User: How does a small protein grip a surface where greasy methionine, leucine and phenylalanine side chains lie among charged ones? The target is a bacterial DUF2442 domain-containing protein, and the design is a 68-residue minibinder.

Target: MGNELKKYFANPRKIKEVKPLENYILLITFDNGEKRKYSMKNELKGVFNILKDEEKFCSVFINEVGNVAWNIDDNIDSSVHWGNQIDLCKDMLYMESVPVSL

Starting binder: GPKPYSDEEVEKIIKAIKEIFKEGKIGLSRVEVLEKMQEEFGIDVKKLPELVLSIWDIYRNYEYRQLP

The predicted pose of the binder on its target:
Amino acid sequence: MGNELKKYFANPRKIKEVKPLENYILLITFDNGEKRKYSMKNELKGVFNILKDEEKFCSVFINEVGNVAWNIDDNIDSSVHWGNQIDLCKDMLYMESVPVSL
Amino acid sequence: GPKPYSDEEVEKIIKAIKEIFKEGKIGLSRVEVLEKMQEEFGIDVKKLPELVLSIWDIYRNYEYRQLP
Repeated sequence: MGNELKKYFANPRKIKEVKPLENYILLITFDNGEKRKYSMKNELKGVFNILKDEEKFCSVFINEVGNVAWNIDDNIDSSVHWGNQIDLCKDMLYMESVPVSL
Repeated sequence: GPKPYSDEEVEKIIKAIKEIFKEGKIGLSRVEVLEKMQEEFGIDVKKLPELVLSIWDIYRNYEYRQLP
């Protein structure tokens, strides 16, 4: 992991856009124009178990730190209660996603 | 945007984060991580706040994926 991180952080990426697709797939556009897919299918456990609800999964957004995120309880203001938000690291998403069309 | 990060900066932060995890402190807030990095590991968090938090988030996400 350490050598992989050093290589990645020589030119790190930021997420420009995220779209939910069918079958718990995220379509992610990065700041350099790359489009990549990340499957949540095997990640819907623990803190991410709530994403089994497709409506919740589709409510994905890019949060204040640039990560892909979801609110746990829509009645709680996540800008005040950060514990009401689960997120996926933007850098992990780049390193583990697969290119869509190249 | 910010300049690319050197191998030395990345490695120093990785080592510090691994020490925090050895202490069992995976649940620190982002603010607490930055404070601990500065106070205990001598990392200039005003210069490198985004790198520190990015590496923290990567390791935290992998740790959560290992939980049942």

Expert: It has to cover nonpolar surface without stranding charges away from water or a partner. Every structure and binding outcome here comes from computation rather than experiment. Each round makes substitutions in the best binder so far, the incumbent, and is judged against it.

User: Does affinity improve with valine in place of Ile14, tyrosine in place of Ile58 and methionine in place of Tyr59?

Expert: No, predicted affinity drops sharply. In the incumbent, all three touch target Leu5, and Ile58, on the binder's third helix, also meets target Phe9, Cys89, Asp91 and Met95. The variant has no reliable pose. Tyrosine may be too bulky for so enclosed a spot, but its effect is not isolated.

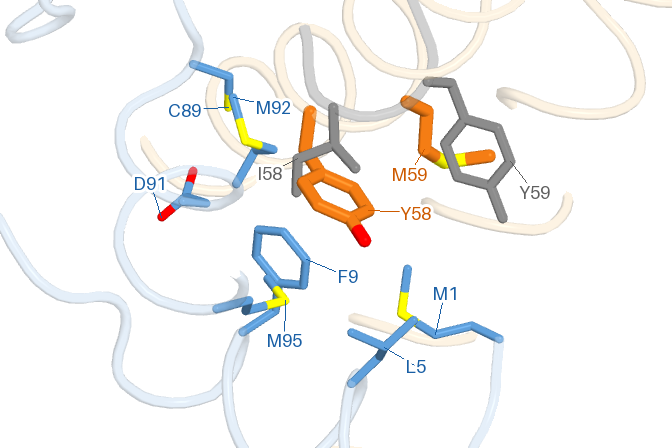
Tyrosine in place of Ile58 and methionine in place of Tyr59 near target Leu5, Phe9 and Met95, with old side chains gray, new ones orange and target residues blue. Only one of the repeated predictions is pictured each time, with dashes for its possible hydrogen bonds; a bond that most other predictions lack is treated as absent in the text.

User: Is the binder stronger or weaker with glycine in place of Pro4, alanine in place of Lys22 and arginine in place of Asn61?

Expert: Much weaker, as modelled. Binder Pro4 rests on target Ala10, while binder Lys22 has no lasting contact. Asn61, on the binder's third helix, hydrogen-bonds to the backbone of target Cys89. The variant cannot be placed confidently, so the cause stays open.

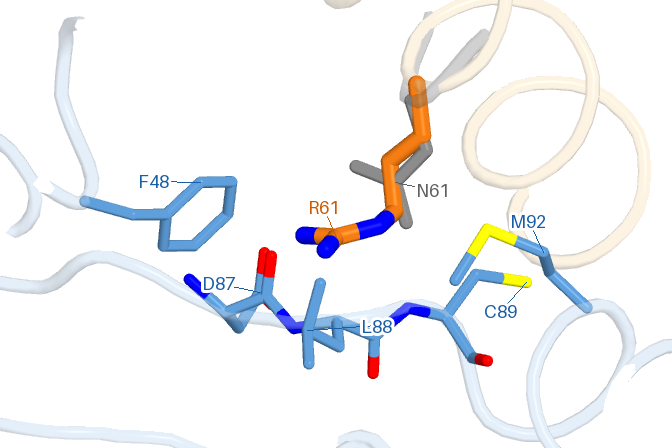
Arginine in place of Asn61, overlaid on the earlier pose near target Leu88, Cys89 and Met92.

User: Would asparagine in place of Glu11, with phenylalanine in place of Leu51, Asn61 and Tyr62, be a gain or a loss?

Expert: A large predicted loss, with no dependable pose. The substitutions remove the charge that pairs with target Lys6 and the hydroxyl that bonds to target Glu96, and add bulk near target Phe9 and Cys89. Any of these could contribute.

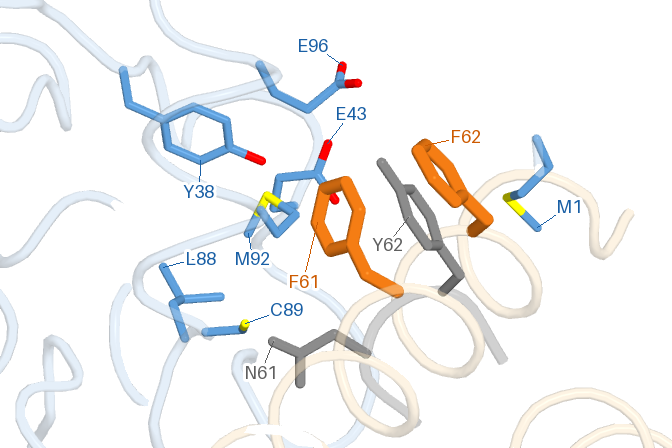
Phenylalanine in place of Asn61 and Tyr62, near target Cys89, Met92 and Glu96.

User: Is glutamate in place of Ile14 deleterious to binding?

Expert: No, it is predicted to be advantageous, and this becomes the incumbent. Either side chain reaches from the first helix to target Leu5. Elsewhere, binder Ile58 trades target Leu5 for Met1, and the binder's tail gains backbone hydrogen bonds with target Lys45 and Gly46. The benefit may lie in that resettling, since the local contact does not explain it.

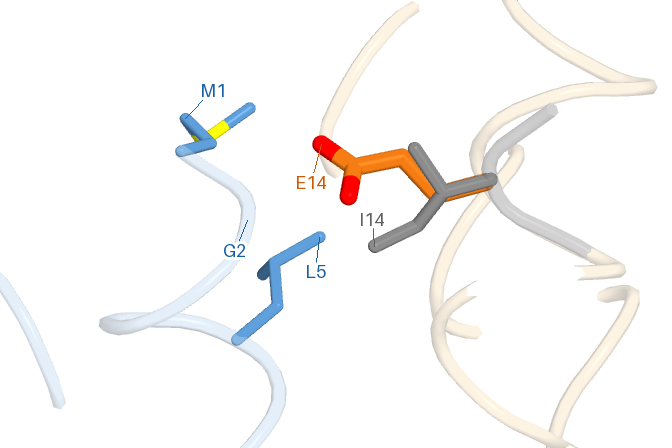
Glutamate in place of Ile14, near target Met1, Gly2 and Leu5.

User: Does affinity improve with alanine in place of Asp7 and arginine in place of both Asn61 and Tyr62?

Expert: No, computed affinity is steady, so the incumbent stays. Binder Arg61 forms a salt bridge with target Glu43, and binder Arg62 with target Glu4 and Glu96. However, position 61 gives up its hydrogen bonds to the target backbone, and binder Arg60 loses target Asp87. Gains and losses may cancel.

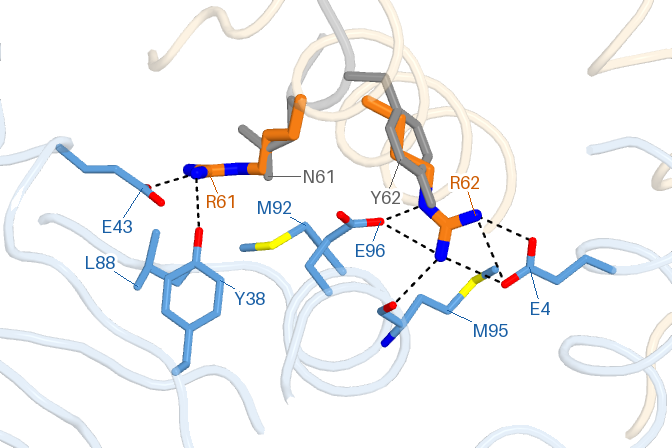
Arginine in place of Asn61 and Tyr62 near target Glu4, Glu43 and Glu96, with the old binder overlaid on the new pose.

User: Is the binder stronger or weaker with tyrosine in place of Pro4, isoleucine in place of Glu14 and arginine in place of Tyr62?

Expert: Stronger, by prediction, and all three carry forward. Tyr4, in the binder's opening loop, bonds backbone to backbone with target Ala10, perhaps helped by the amide hydrogen that proline lacks. Binder Arg62 still touches target Met1 and pairs its positive charge with target Glu4 and Glu96. Either could help, but the credit belongs to the set.

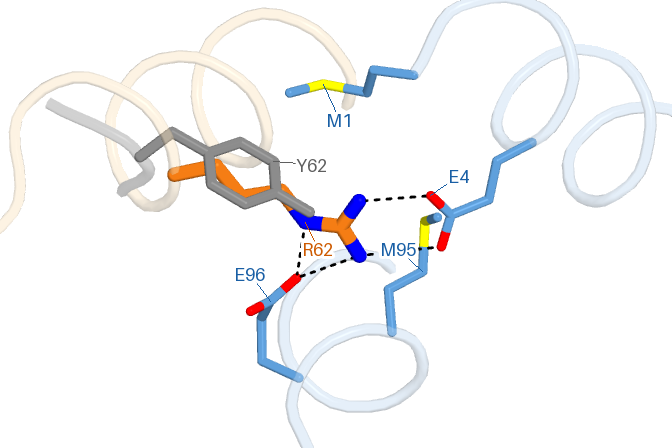
Arginine in place of Tyr62 near target Met1, Glu4 and Glu96, with the old binder overlaid on the new pose.

User: Would asparagine in place of Asp57, glutamine in place of Ile58 and lysine in place of Arg62 be a gain or a loss?

Expert: A heavy loss in the model, leaving no trustworthy pose. All three sit on the third helix. Glutamine puts a polar amide where isoleucine covers target Leu5, Phe9, Met92 and Met95, a plausible cost, though the changes facing target Cys89 and Glu96 may also matter.

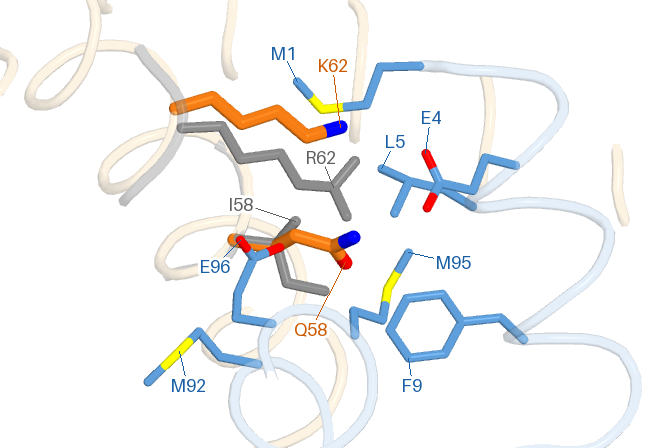
Glutamine in place of Ile58 and lysine in place of Arg62, overlaid on the earlier pose near target Phe9, Met95 and Glu96.

User: Is it deleterious to put proline in place of Tyr4, lysine in place of Asn61 and asparagine in place of Gln66?

Expert: No, it is predicted to be neutral, and the incumbent stands. Proline loses the backbone bond to target Ala10, while lysine gains a hydrogen bond to target Tyr38 and a salt bridge with target Glu43, possibly compensating. Binder position 66 only grazes target Lys45 either way.

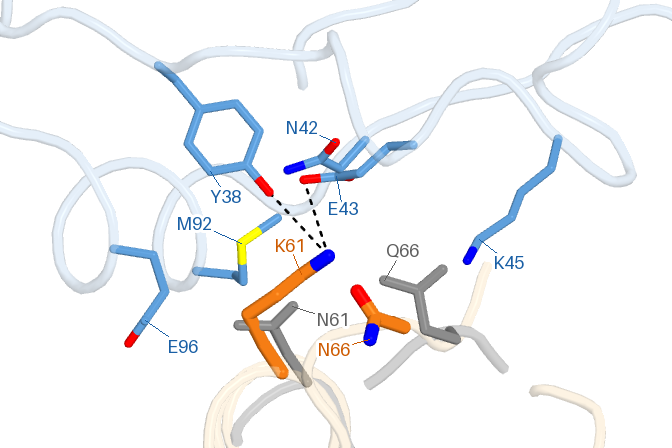
Lysine in place of Asn61 and asparagine in place of Gln66, near target Tyr38, Glu43 and Lys45.

User: Does affinity improve with threonine in place of Asp7, asparagine in place of Asp57 and phenylalanine in place of Tyr59?

Expert: No, expected affinity falls steeply. Each keeps its target neighbours: Lys6 for the first, Cys89 for the second, Met1 and Leu5 for the third. The binder's opening loop leaves target Ala10 and Pro12, but the local contacts do not show why.

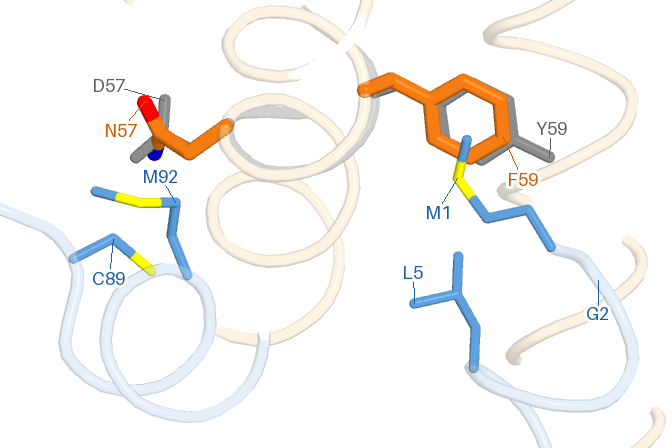
Phenylalanine in place of Tyr59 and asparagine in place of Asp57, near target Met1, Leu5 and Cys89.

User: Is the binder stronger or weaker with phenylalanine in place of Val10, tyrosine in place of Ile58, and methionine in place of Ile55 and Asn61?

Expert: Far weaker, as computed. Val10, on the binder's first helix, fits against target Leu5, Lys6 and Phe9, whereas phenylalanine keeps only Phe9. The binder shifts and its opening loop loses its hold, suggesting that the larger side chains together overfill the interface.

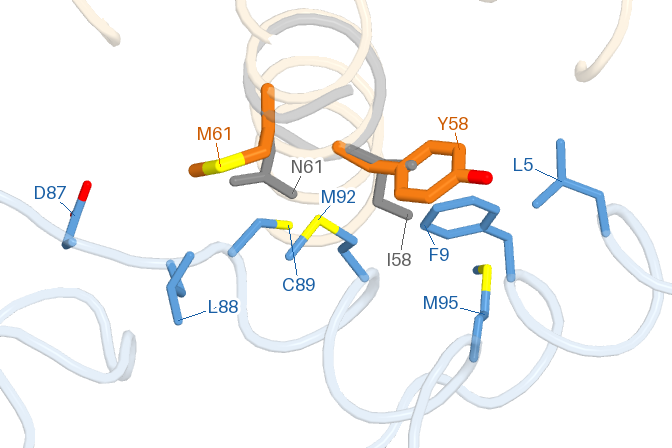
Tyrosine in place of Ile58 and methionine in place of Asn61 near target Phe9, Cys89 and Met92, with the old binder overlaid on the new pose.

User: Would leucine in place of Tyr4, tryptophan in place of Tyr5, glutamate in place of Asp57 and arginine in place of Gln66 be a gain or a loss?

Expert: A large modelled loss. The opening loop gives up its backbone bonds to target Phe9 and Ala10 and its contact with target Pro12. Binder Glu57 adds target Met92, while binder Arg66 finds no stable partner. The disturbed loop seems the likeliest cause.

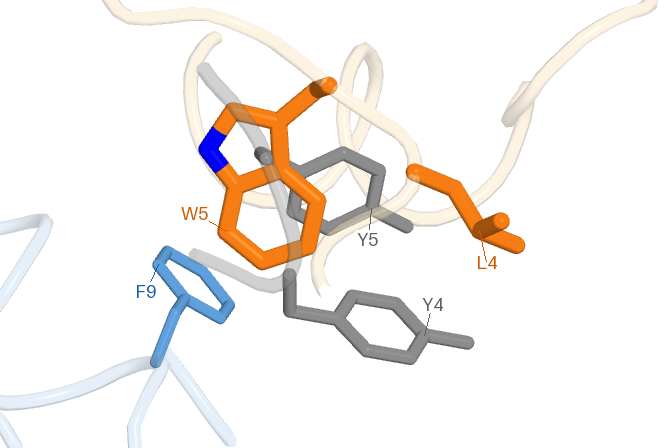
Tryptophan in place of Tyr5 and leucine in place of Tyr4 near target Phe9, with the old binder overlaid on the new pose.

User: Is it deleterious to put arginine in place of Lys3, lysine in place of Arg30, alanine in place of Leu51 and valine in place of Ile55?

Expert: Yes, severely so in the prediction, and no convincing pose emerges. Binder Leu51 and Ile55 both lean on target Phe9, so trimming them may uncover its ring. The other substitutions could disturb binder Lys3 against target Ala10, or binder Arg30's salt bridge with target Asp87.

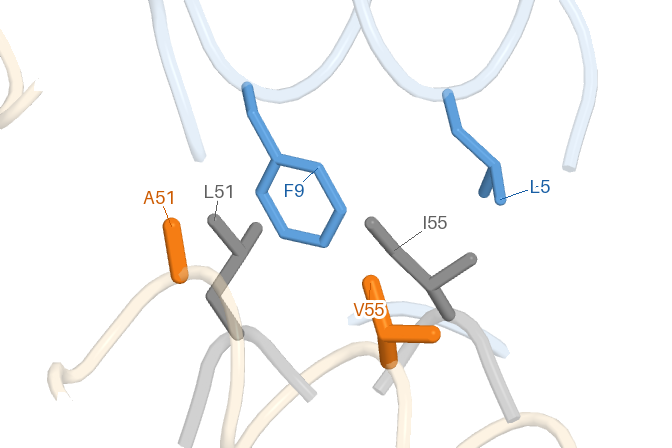
Valine in place of Ile55 and alanine in place of Leu51, near target Leu5 and Phe9.

User: Does alanine in place of Asp7, alone, improve affinity?

Expert: No, predicted affinity drops. This first-helix position still touches target Lys6, but the opening loop leaves target Ala10 and Pro12, and new polar contacts elsewhere apparently fall short. A negative charge beside that lysine may help seat this end of the binder.

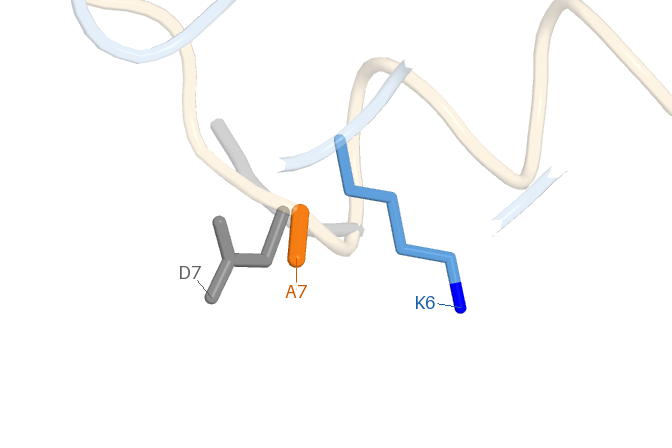
Alanine in place of Asp7, beside target Lys6.

User: Is the binder stronger or weaker with glutamate in place of Ile14 and Asp57, leucine in place of Ile20 and arginine in place of Asn61?

Expert: Stronger in the model, making this the incumbent. Binder Glu14 hydrogen-bonds to the backbone of target Gly2, the longer binder Glu57 spans target Cys89 and Met92, and binder Arg61 adds a salt bridge with target Glu43. Binder position 20 stays off the interface. Longer polar side chains may suit the patch's rim, though none is isolated here.

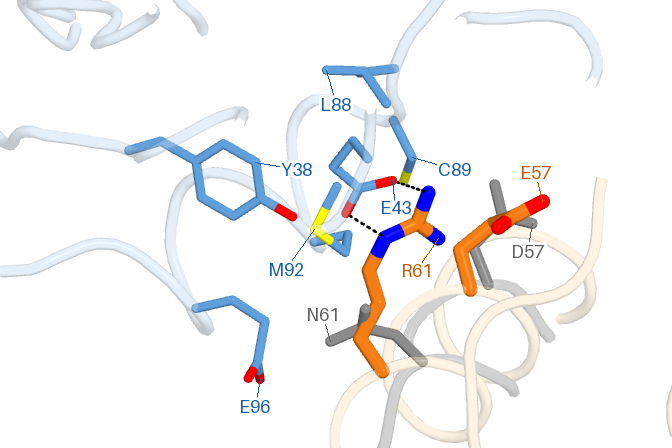
Arginine in place of Asn61 and glutamate in place of Asp57, near target Glu43, Cys89 and Met92.

User: Would alanine in place of Val10 be a gain or a loss?

Expert: A large computed loss. Valine touches target Leu5, Lys6 and Phe9, while alanine holds none of them, and the opening loop's contacts with target Ala10 and Pro12 go too. Valine's branch probably fills a space that a lone methyl group cannot.

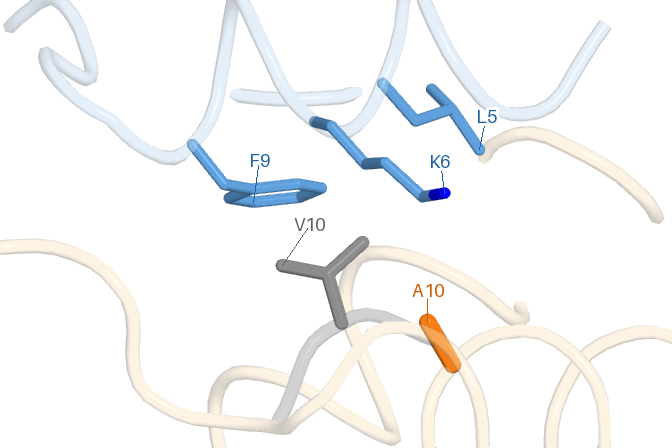
Alanine in place of Val10, near target Leu5, Lys6 and Phe9.

User: Is tryptophan in place of Ile58 deleterious?

Expert: Yes, it is predicted to be strongly deleterious. Tryptophan keeps target Leu5 and Met95 and bonds to target Glu96, but abandons target Met1, Phe9, Asp91 and Met92. Its broad, rigid ring seems unable to settle where compact isoleucine does.

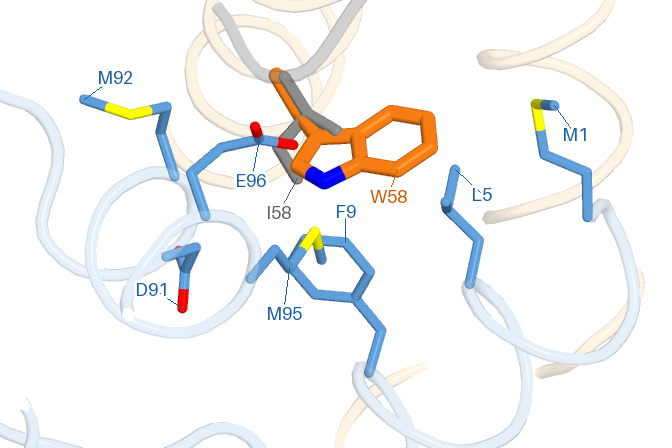
Tryptophan in place of Ile58, near target Leu5, Phe9, Met95 and Glu96.

User: Does threonine in place of Ser54 improve affinity?

Expert: No, modelled affinity drops greatly. Serine, on the third helix, lies against target Phe9 and hydrogen-bonds to target Asp91. Threonine adds contact with target Met92 but loses that bond, and the binder shifts, displacing its opening loop. There may be no room for the extra methyl group.

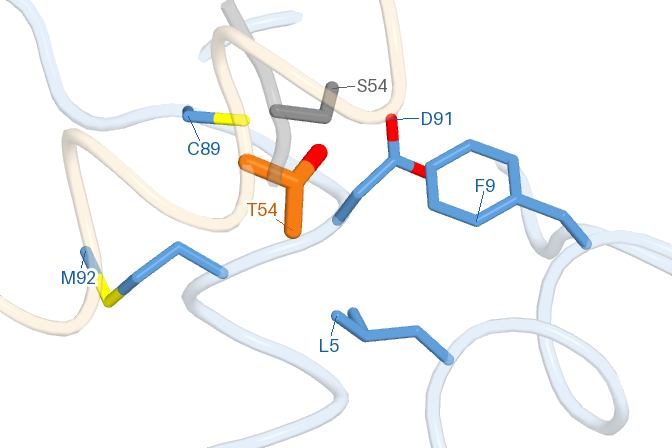
Threonine in place of Ser54, near target Phe9, Asp91 and Met92.

User: Which design comes out best overall?

Expert: The incumbent from the fourteenth round, which has a confidently modelled interface and is predicted to bind far better than the start. It carries Tyr4, Glu14, Leu20, Glu57, Arg61 and Arg62.

Final binder: GPKYYSDEEVEKIEKAIKELFKEGKIGLSRVEVLEKMQEEFGIDVKKLPELVLSIWEIYRRREYRQLP

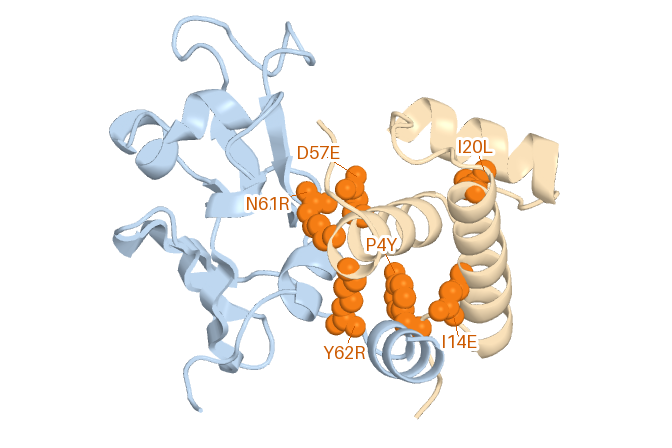
The whole final complex, with the target pale blue, the binder pale orange and side chains that differ from the start as orange spheres.

User: So what does this target want from a binder?

Expert: The predictions favor a closely fitted centre over target Leu5, Phe9, Met92 and Met95. On the binder, that means compact, branched Val10 and Ile58, and a small Ser54 that bonds to target Asp91. Single substitutions support each. Binder Leu51 and Ile55 also cover target Phe9, though they are only changed in groups.

Around that centre, they favor complementary charge: binder Asp7 and Glu11 by target Lys6, binder Arg30 by target Asp87, binder Arg61 by target Glu43, and binder Arg62 by target Glu4 and Glu96. Binder Glu14 and Glu57 fit the rim, while binder Tyr4 and Tyr5 lay the opening loop along target Phe9, Ala10 and Pro12. Rim effects seem to depend on context, since added salt bridges do not always improve predicted binding.

They disfavor shrinking binder Val10, enlarging Ser54, stripping Asp7 to alanine, or putting a large ring, and possibly a polar group, at position 58. Many weaker predictions also lose the opening loop's contacts, even when the substitution lies far along the chain, so that loop is worth checking after any change.